# Nanobody variants against GarA

The target is the bacterial glycogen accumulation regulator GarA.

Target sequence: MAKLKFNTDYMGPEYLLQKRDTFIGRAPDNDITIPDYRIFSTLPLSTQNAKYRTLRHVSRRHAVIQQIGEEYFIIDIGNDGQGSTRGTFVNDERISPGVKHPLKNGDRIRFGDVECLFVEE

Starting nanobody (both chains are numbered sequentially): QVQLQESGGGLVQAGGSLRLSCAASGSVLIGLAVGWYRQAPGKEREFVAGISFRSSTKYADSVKGRFTISRDNDTVYLQMNSLKPEDTAVYYCAAANNLRRILSGSAYYWGQGTQVTVSS

The structures and binding effects described here are computed, not measured.

## 1. G31A/N97Y

What G31A/N97Y does, basically, is reduce predicted binding. Binder G31 (CDR1) and N97 (CDR3) start out only grazing the target, both near its R61. A31 now packs against target I77 and Y97 against R60, R61 and N79. Both hydrogen-bond to R61 through their backbones, and Y97 also bonds to R60. These added contacts do not explain the decline. The starting design remains the template, the design on which the next variant is built.

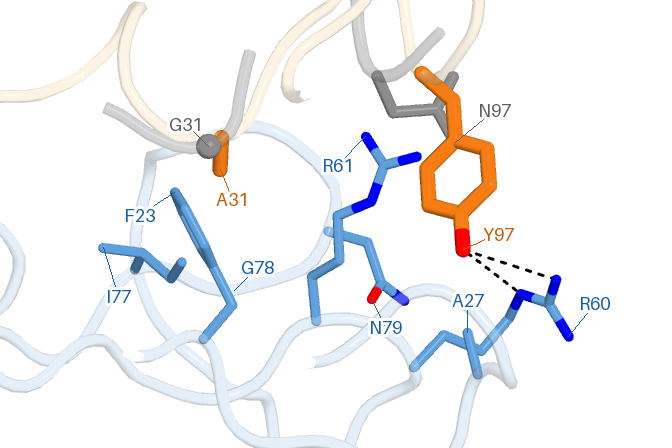
G31A/N97Y near target R60, R61, I77 and N79, with old side chains gray, new ones orange and target residues blue. Only one of the repeated predictions is pictured each time, with dashes for its possible hydrogen bonds; the description keeps to bonds found in a majority of the models.

## 2. G26S

G26S is expected to improve binding. In CDR1, G26 has no lasting contact, whereas serine rests against target G98. Neighboring binder S27 gains a backbone-to-backbone hydrogen bond with G98 and packs against target I75, while binder R54 settles on target F23. Serine is less flexible than glycine and may steady CDR1 here. This variant becomes the template.

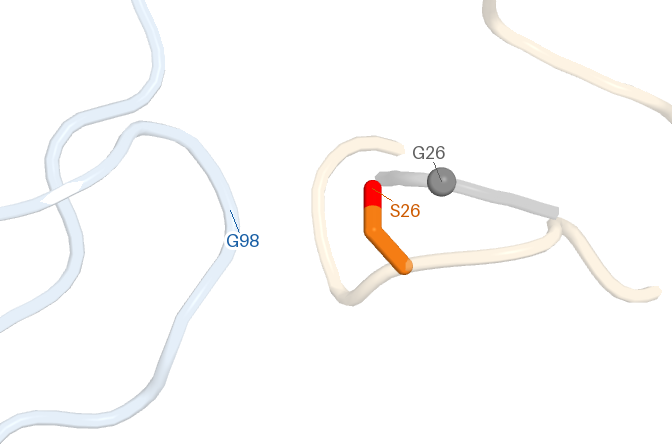
G26S beside target G98.

## 3. S27L/L103R

With S27L/L103R, the predicted interface is better than the template's. Leucine keeps the contacts of S27 with target I75 and G98, including the backbone bond, and also reaches K100. Its hydrocarbon side chain plausibly suits isoleucine and the nonpolar stem of lysine. Binder V28 gains packing on target I77 and P97, although binder S26 leaves G98 and binder D74 loses a salt bridge to K100.

Position 103 (CDR3) makes no stable contact as either residue. The contacts point to L27, but the two substitutions are not separated. Both carry forward.

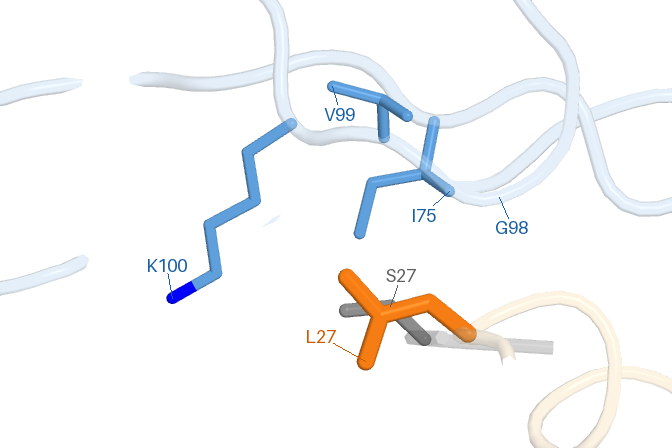
S27L among target I75, G98, V99 and K100.

## 4. F53L

F53L probably impairs binding severely, according to the prediction. In CDR2, F53 lies against target F23, D29 and R61; with leucine, the nanobody cannot be placed reliably on the target. Leucine is shorter and lacks a flat face, so it may fail to span this site. The template keeps F53.

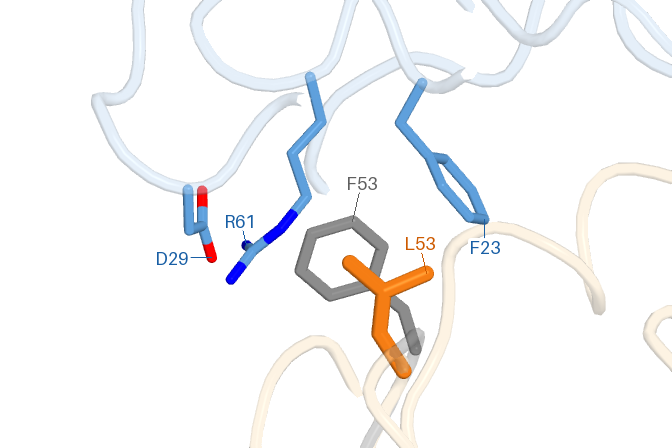
F53L near target F23, D29 and R61.

## 5. G31S

Put simply, G31S is predicted to make this binder stick far less tightly. In the template, the backbone of binder G31 hydrogen-bonds to target R61. Serine yields no trustworthy binding position. Space may be tight here: alanine fitted in variant 1, albeit in a design predicted to be weaker, and an extra hydroxyl may be too much. G31 stays.

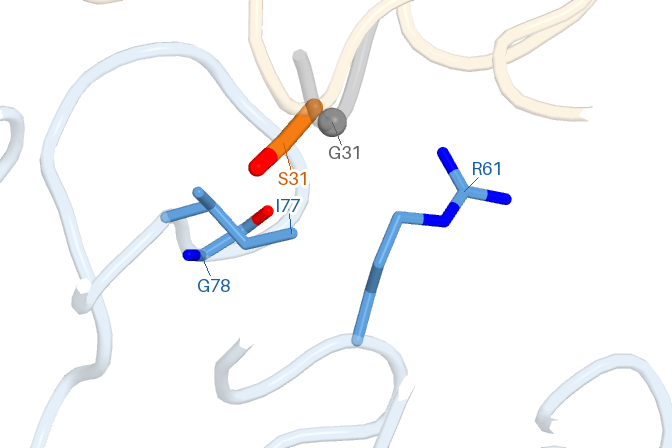
G31S overlaid on the template's pose, near target R61, I77 and G78.

## 6. S106G

When S106G is applied, predicted binding should stay about the same. Neither residue at this CDR3 position holds a contact with the target, which fits the lack of effect. The template is unchanged.

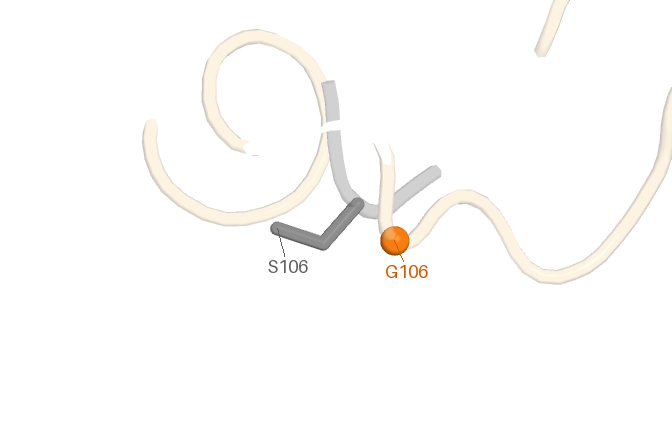
S106G, with no target residue close enough to draw.

## 7. L27R

What L27R does is sharply reduce predicted binding. Binder L27 sits against target I75, G98 and K100, but the arginine variant has no dependable pose. A positive charge beside a lysine and a hydrophobic isoleucine is a plausible cause. L27 stays.

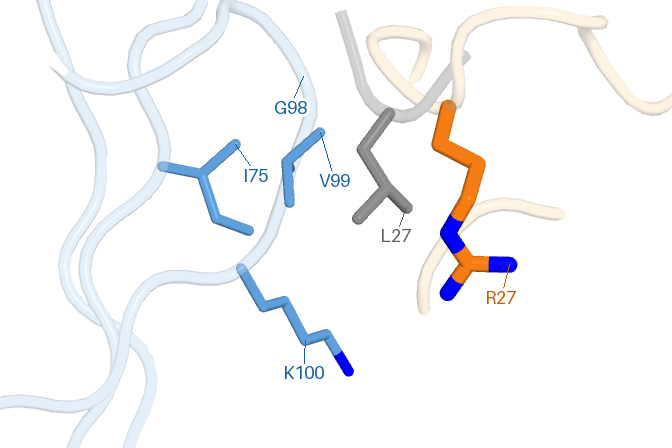
L27R near target I75, G98, V99 and K100.

## 8. L27M/I30Q/R54Y

L27M/I30Q/R54Y is expected to weaken binding greatly. Beyond altering the leucine at 27, it puts a polar amide in place of I30 (CDR1), which packs on target F23, V64 and I77. It also removes R54 (CDR2), which forms a salt bridge with target D31, bonds to the D29 backbone and leans on F23, despite the like charge of nearby K19.

No convincing complex emerges. Lost hydrophobic packing or a lost charge pair could be responsible, but no single substitution can be blamed. None is kept.

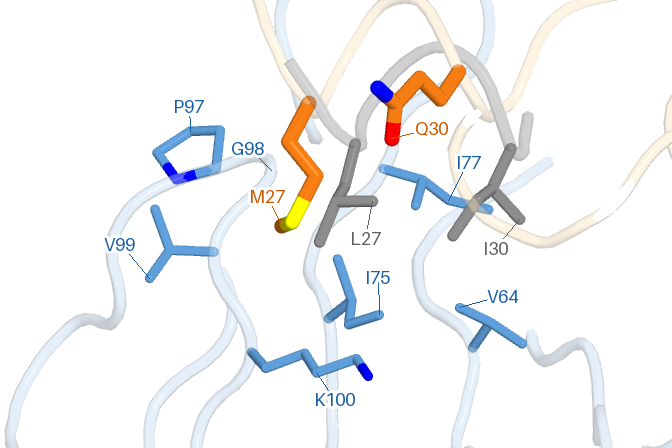
L27M and I30Q overlaid on the template's pose, near target V64, I75, I77, G98 and K100.

## 9. F53R/Y108A/Y109R

For F53R/Y108A/Y109R, the computed interface improves on the template's. Like phenylalanine, R53 packs against target F23. It adds a salt bridge to D29 and hydrogen bonds to the D29 backbone and N30, though it sits near the positive R61. Arginine's long stem and charged tip appear to suit a site that is both aromatic and acidic.

In CDR3, A108 keeps the tyrosine's packing on target D80, while R109 gives up a hydrogen bond to the D80 backbone and merely brushes Q82. Binder N97 now packs on target R61 and N79 and bonds to D80. Binder V2, V28 and G31 lose contacts with target G81, I77 and R61, respectively. The predicted gain belongs to the set, and all three substitutions enter the template.

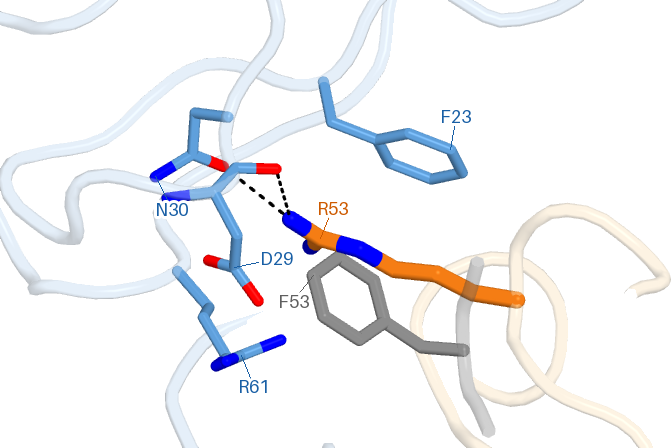
F53R among target F23, D29, N30 and R61.

## 10. L27S/R53F

The modelling suggests that L27S/R53F impairs binding badly. Both positions revert to their starting residues. S27 keeps the backbone bond to target G98 and touches I75 and K100, but no longer packs on G98. F53 packs on target F23, D29 and R61 without arginine's salt bridge or hydrogen bonds.

Binder R54 and N97 lose packing on target F23 and R61, respectively, and new contacts from binder I30 and G31 evidently do not compensate. The result supports L27 and R53 as a pair, and both stay.

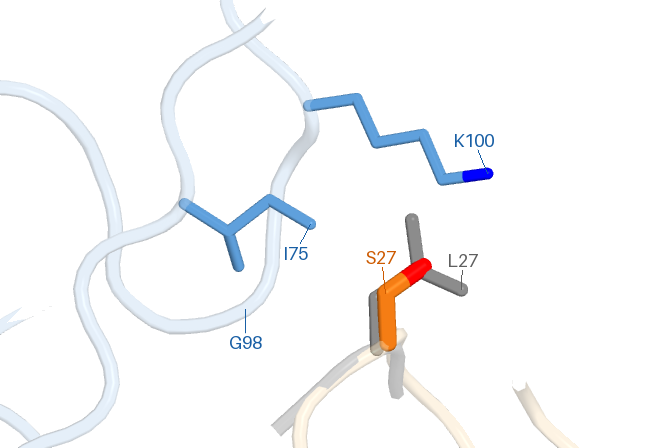
L27S near target I75, G98 and K100.

## 11. N98D

Put simply, N98D leaves the binder sticking about as before in the prediction. Both residues at this CDR3 position only skim target R61. Aspartate could pair with arginine, but no salt bridge appears. The template keeps N98.

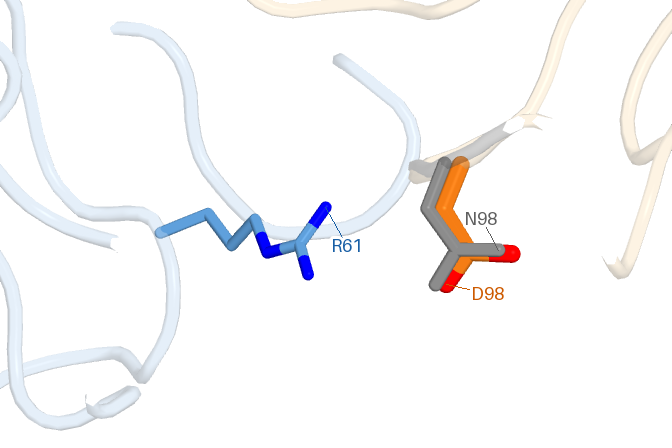
N98D near target R61.

## 12. A33T/S52N

When A33T/S52N is applied, modelled contact with the target should strengthen. Neither position 33 (CDR1) nor 52 (CDR2) touches the target consistently, before or after. Binder R53 gains packing on target R61, and binder A107 takes over from A108 against target D80. The effect may be indirect, through loop shape, but the contacts do not settle it. Both substitutions join the template.

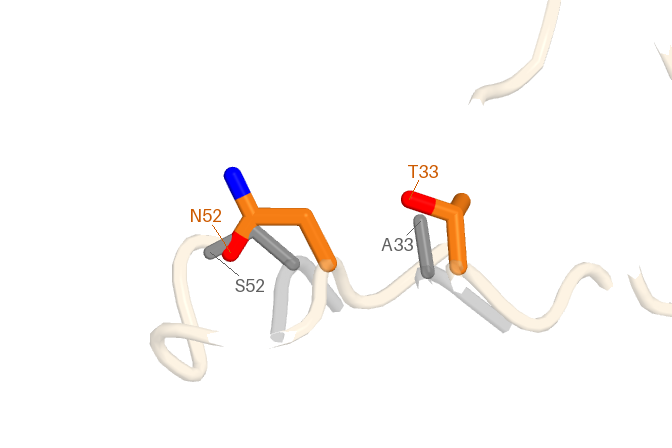
A33T/S52N, with no target residue close enough to draw.

## 13. L27S/V28T/R53Y

What L27S/V28T/R53Y does, basically, is cut predicted binding steeply. CDR1 shifts: S27 touches only target G98, while T28 leaves G81 and takes over the I75 packing and the G98 backbone bond. Y53 still packs on target F23 and R61 and hydrogen-bonds to D29, but lacks the salt bridge and the bond to N30.

Binder R54 also loses packing on target F23, and binder N97 on R61 and N79. As in variant 10, replacing L27 and R53 together fares poorly. The template stands.

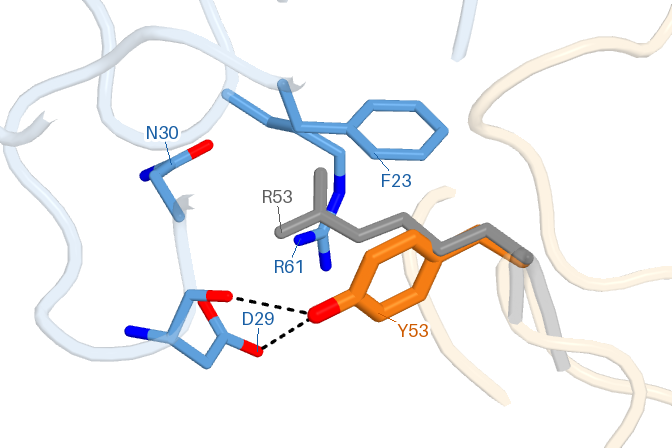
R53Y among target F23, D29, N30 and R61.

## 14. G31V/L32Y/R101N

G31V/L32Y/R101N is expected to weaken binding drastically. In the template, G31 lightly touches target F23, R61 and I77, L32 (CDR1) packs on D80 and G81, and R101 (CDR3) forms a salt bridge with D80. The variant has no reliable placement. Crowding in CDR1 would agree with G31S, but the missing charge pair may matter too. All three are discarded.

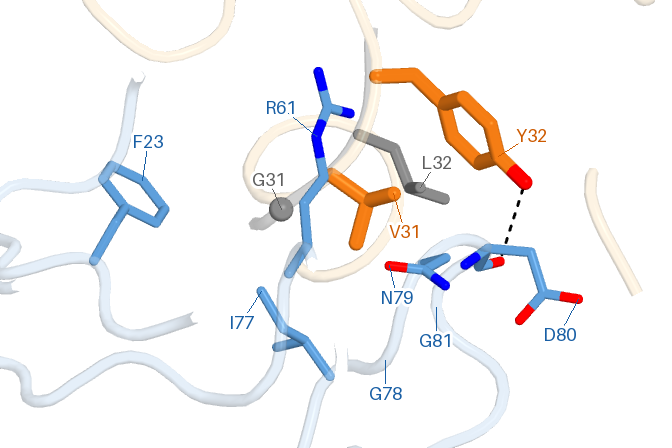
G31V and L32Y near target F23, R61, I77, D80 and G81.

## 15. V28Y/N97D

The interface predicted for V28Y/N97D is much worse than the template's. Y28 packs on target G81 as valine does, but neighboring binder L27 loses its packing on G98. D97 keeps asparagine's contacts with target R61, N79 and D80 and adds a salt bridge to R61, yet brings a negative charge close to D80. That repulsion, or tyrosine's bulk, may outweigh the new bridge. Neither is kept.

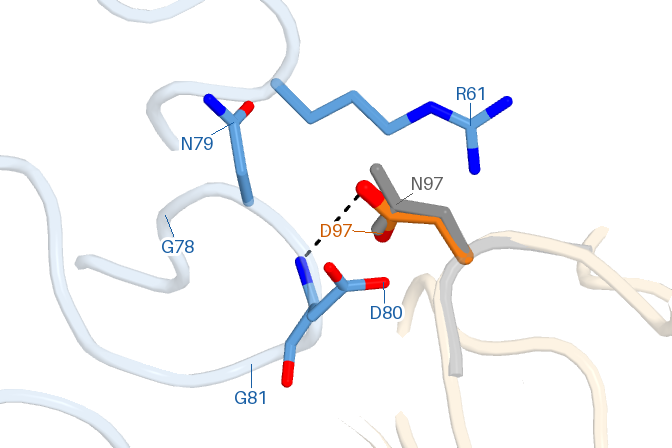
N97D near target R61, N79, D80 and G81.

## The resulting design

Variant 12 is the best overall, carrying G26S/S27L/A33T/S52N/F53R/L103R/Y108A/Y109R. Its interface is modelled with confidence, and its predicted binding is far better than that of the starting design.

Final sequence: QVQLQESGGGLVQAGGSLRLSCAASSLVLIGLTVGWYRQAPGKEREFVAGINRRSSTKYADSVKGRFTISRDNDTVYLQMNSLKPEDTAVYYCAAANNLRRIRSGSAARWGQGTQVTVSS

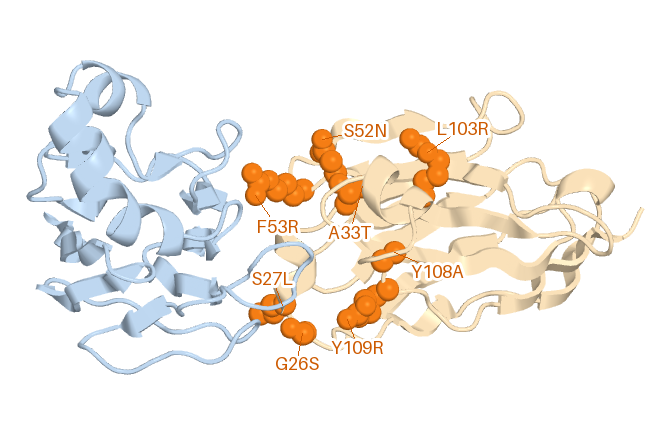
The final complex, with the target pale blue, the binder pale orange and side chains that differ from the start as orange spheres.

## What GarA wants from a binder

In CDR1, the predictions favor hydrophobic side chains: leucine at 27 against target I75, G98 and K100, isoleucine at 30 against F23 and V64, and leucine at 32 against D80 and G81. They favor glycine at 31, and serine over glycine at 26.

In CDR2, they favor arginines at 53 and 54, which pack on target F23 and pair with D29 and D31, respectively. In CDR3, the best design holds the target's N79–D80 loop with a neutral, hydrogen-bonding asparagine at 97 and a positive arginine at 101. Framework N73 adds hydrogen bonds to target R20 and Q66. Support for most of these residues comes from contacts and combined substitutions, so their individual weight is uncertain.

The clearest substitutions to avoid are arginine at 27, serine at 31 and leucine at 53, each predicted to be very damaging alone. Every variant that replaces G31 or N97 is predicted to bind worse, even when it adds contacts.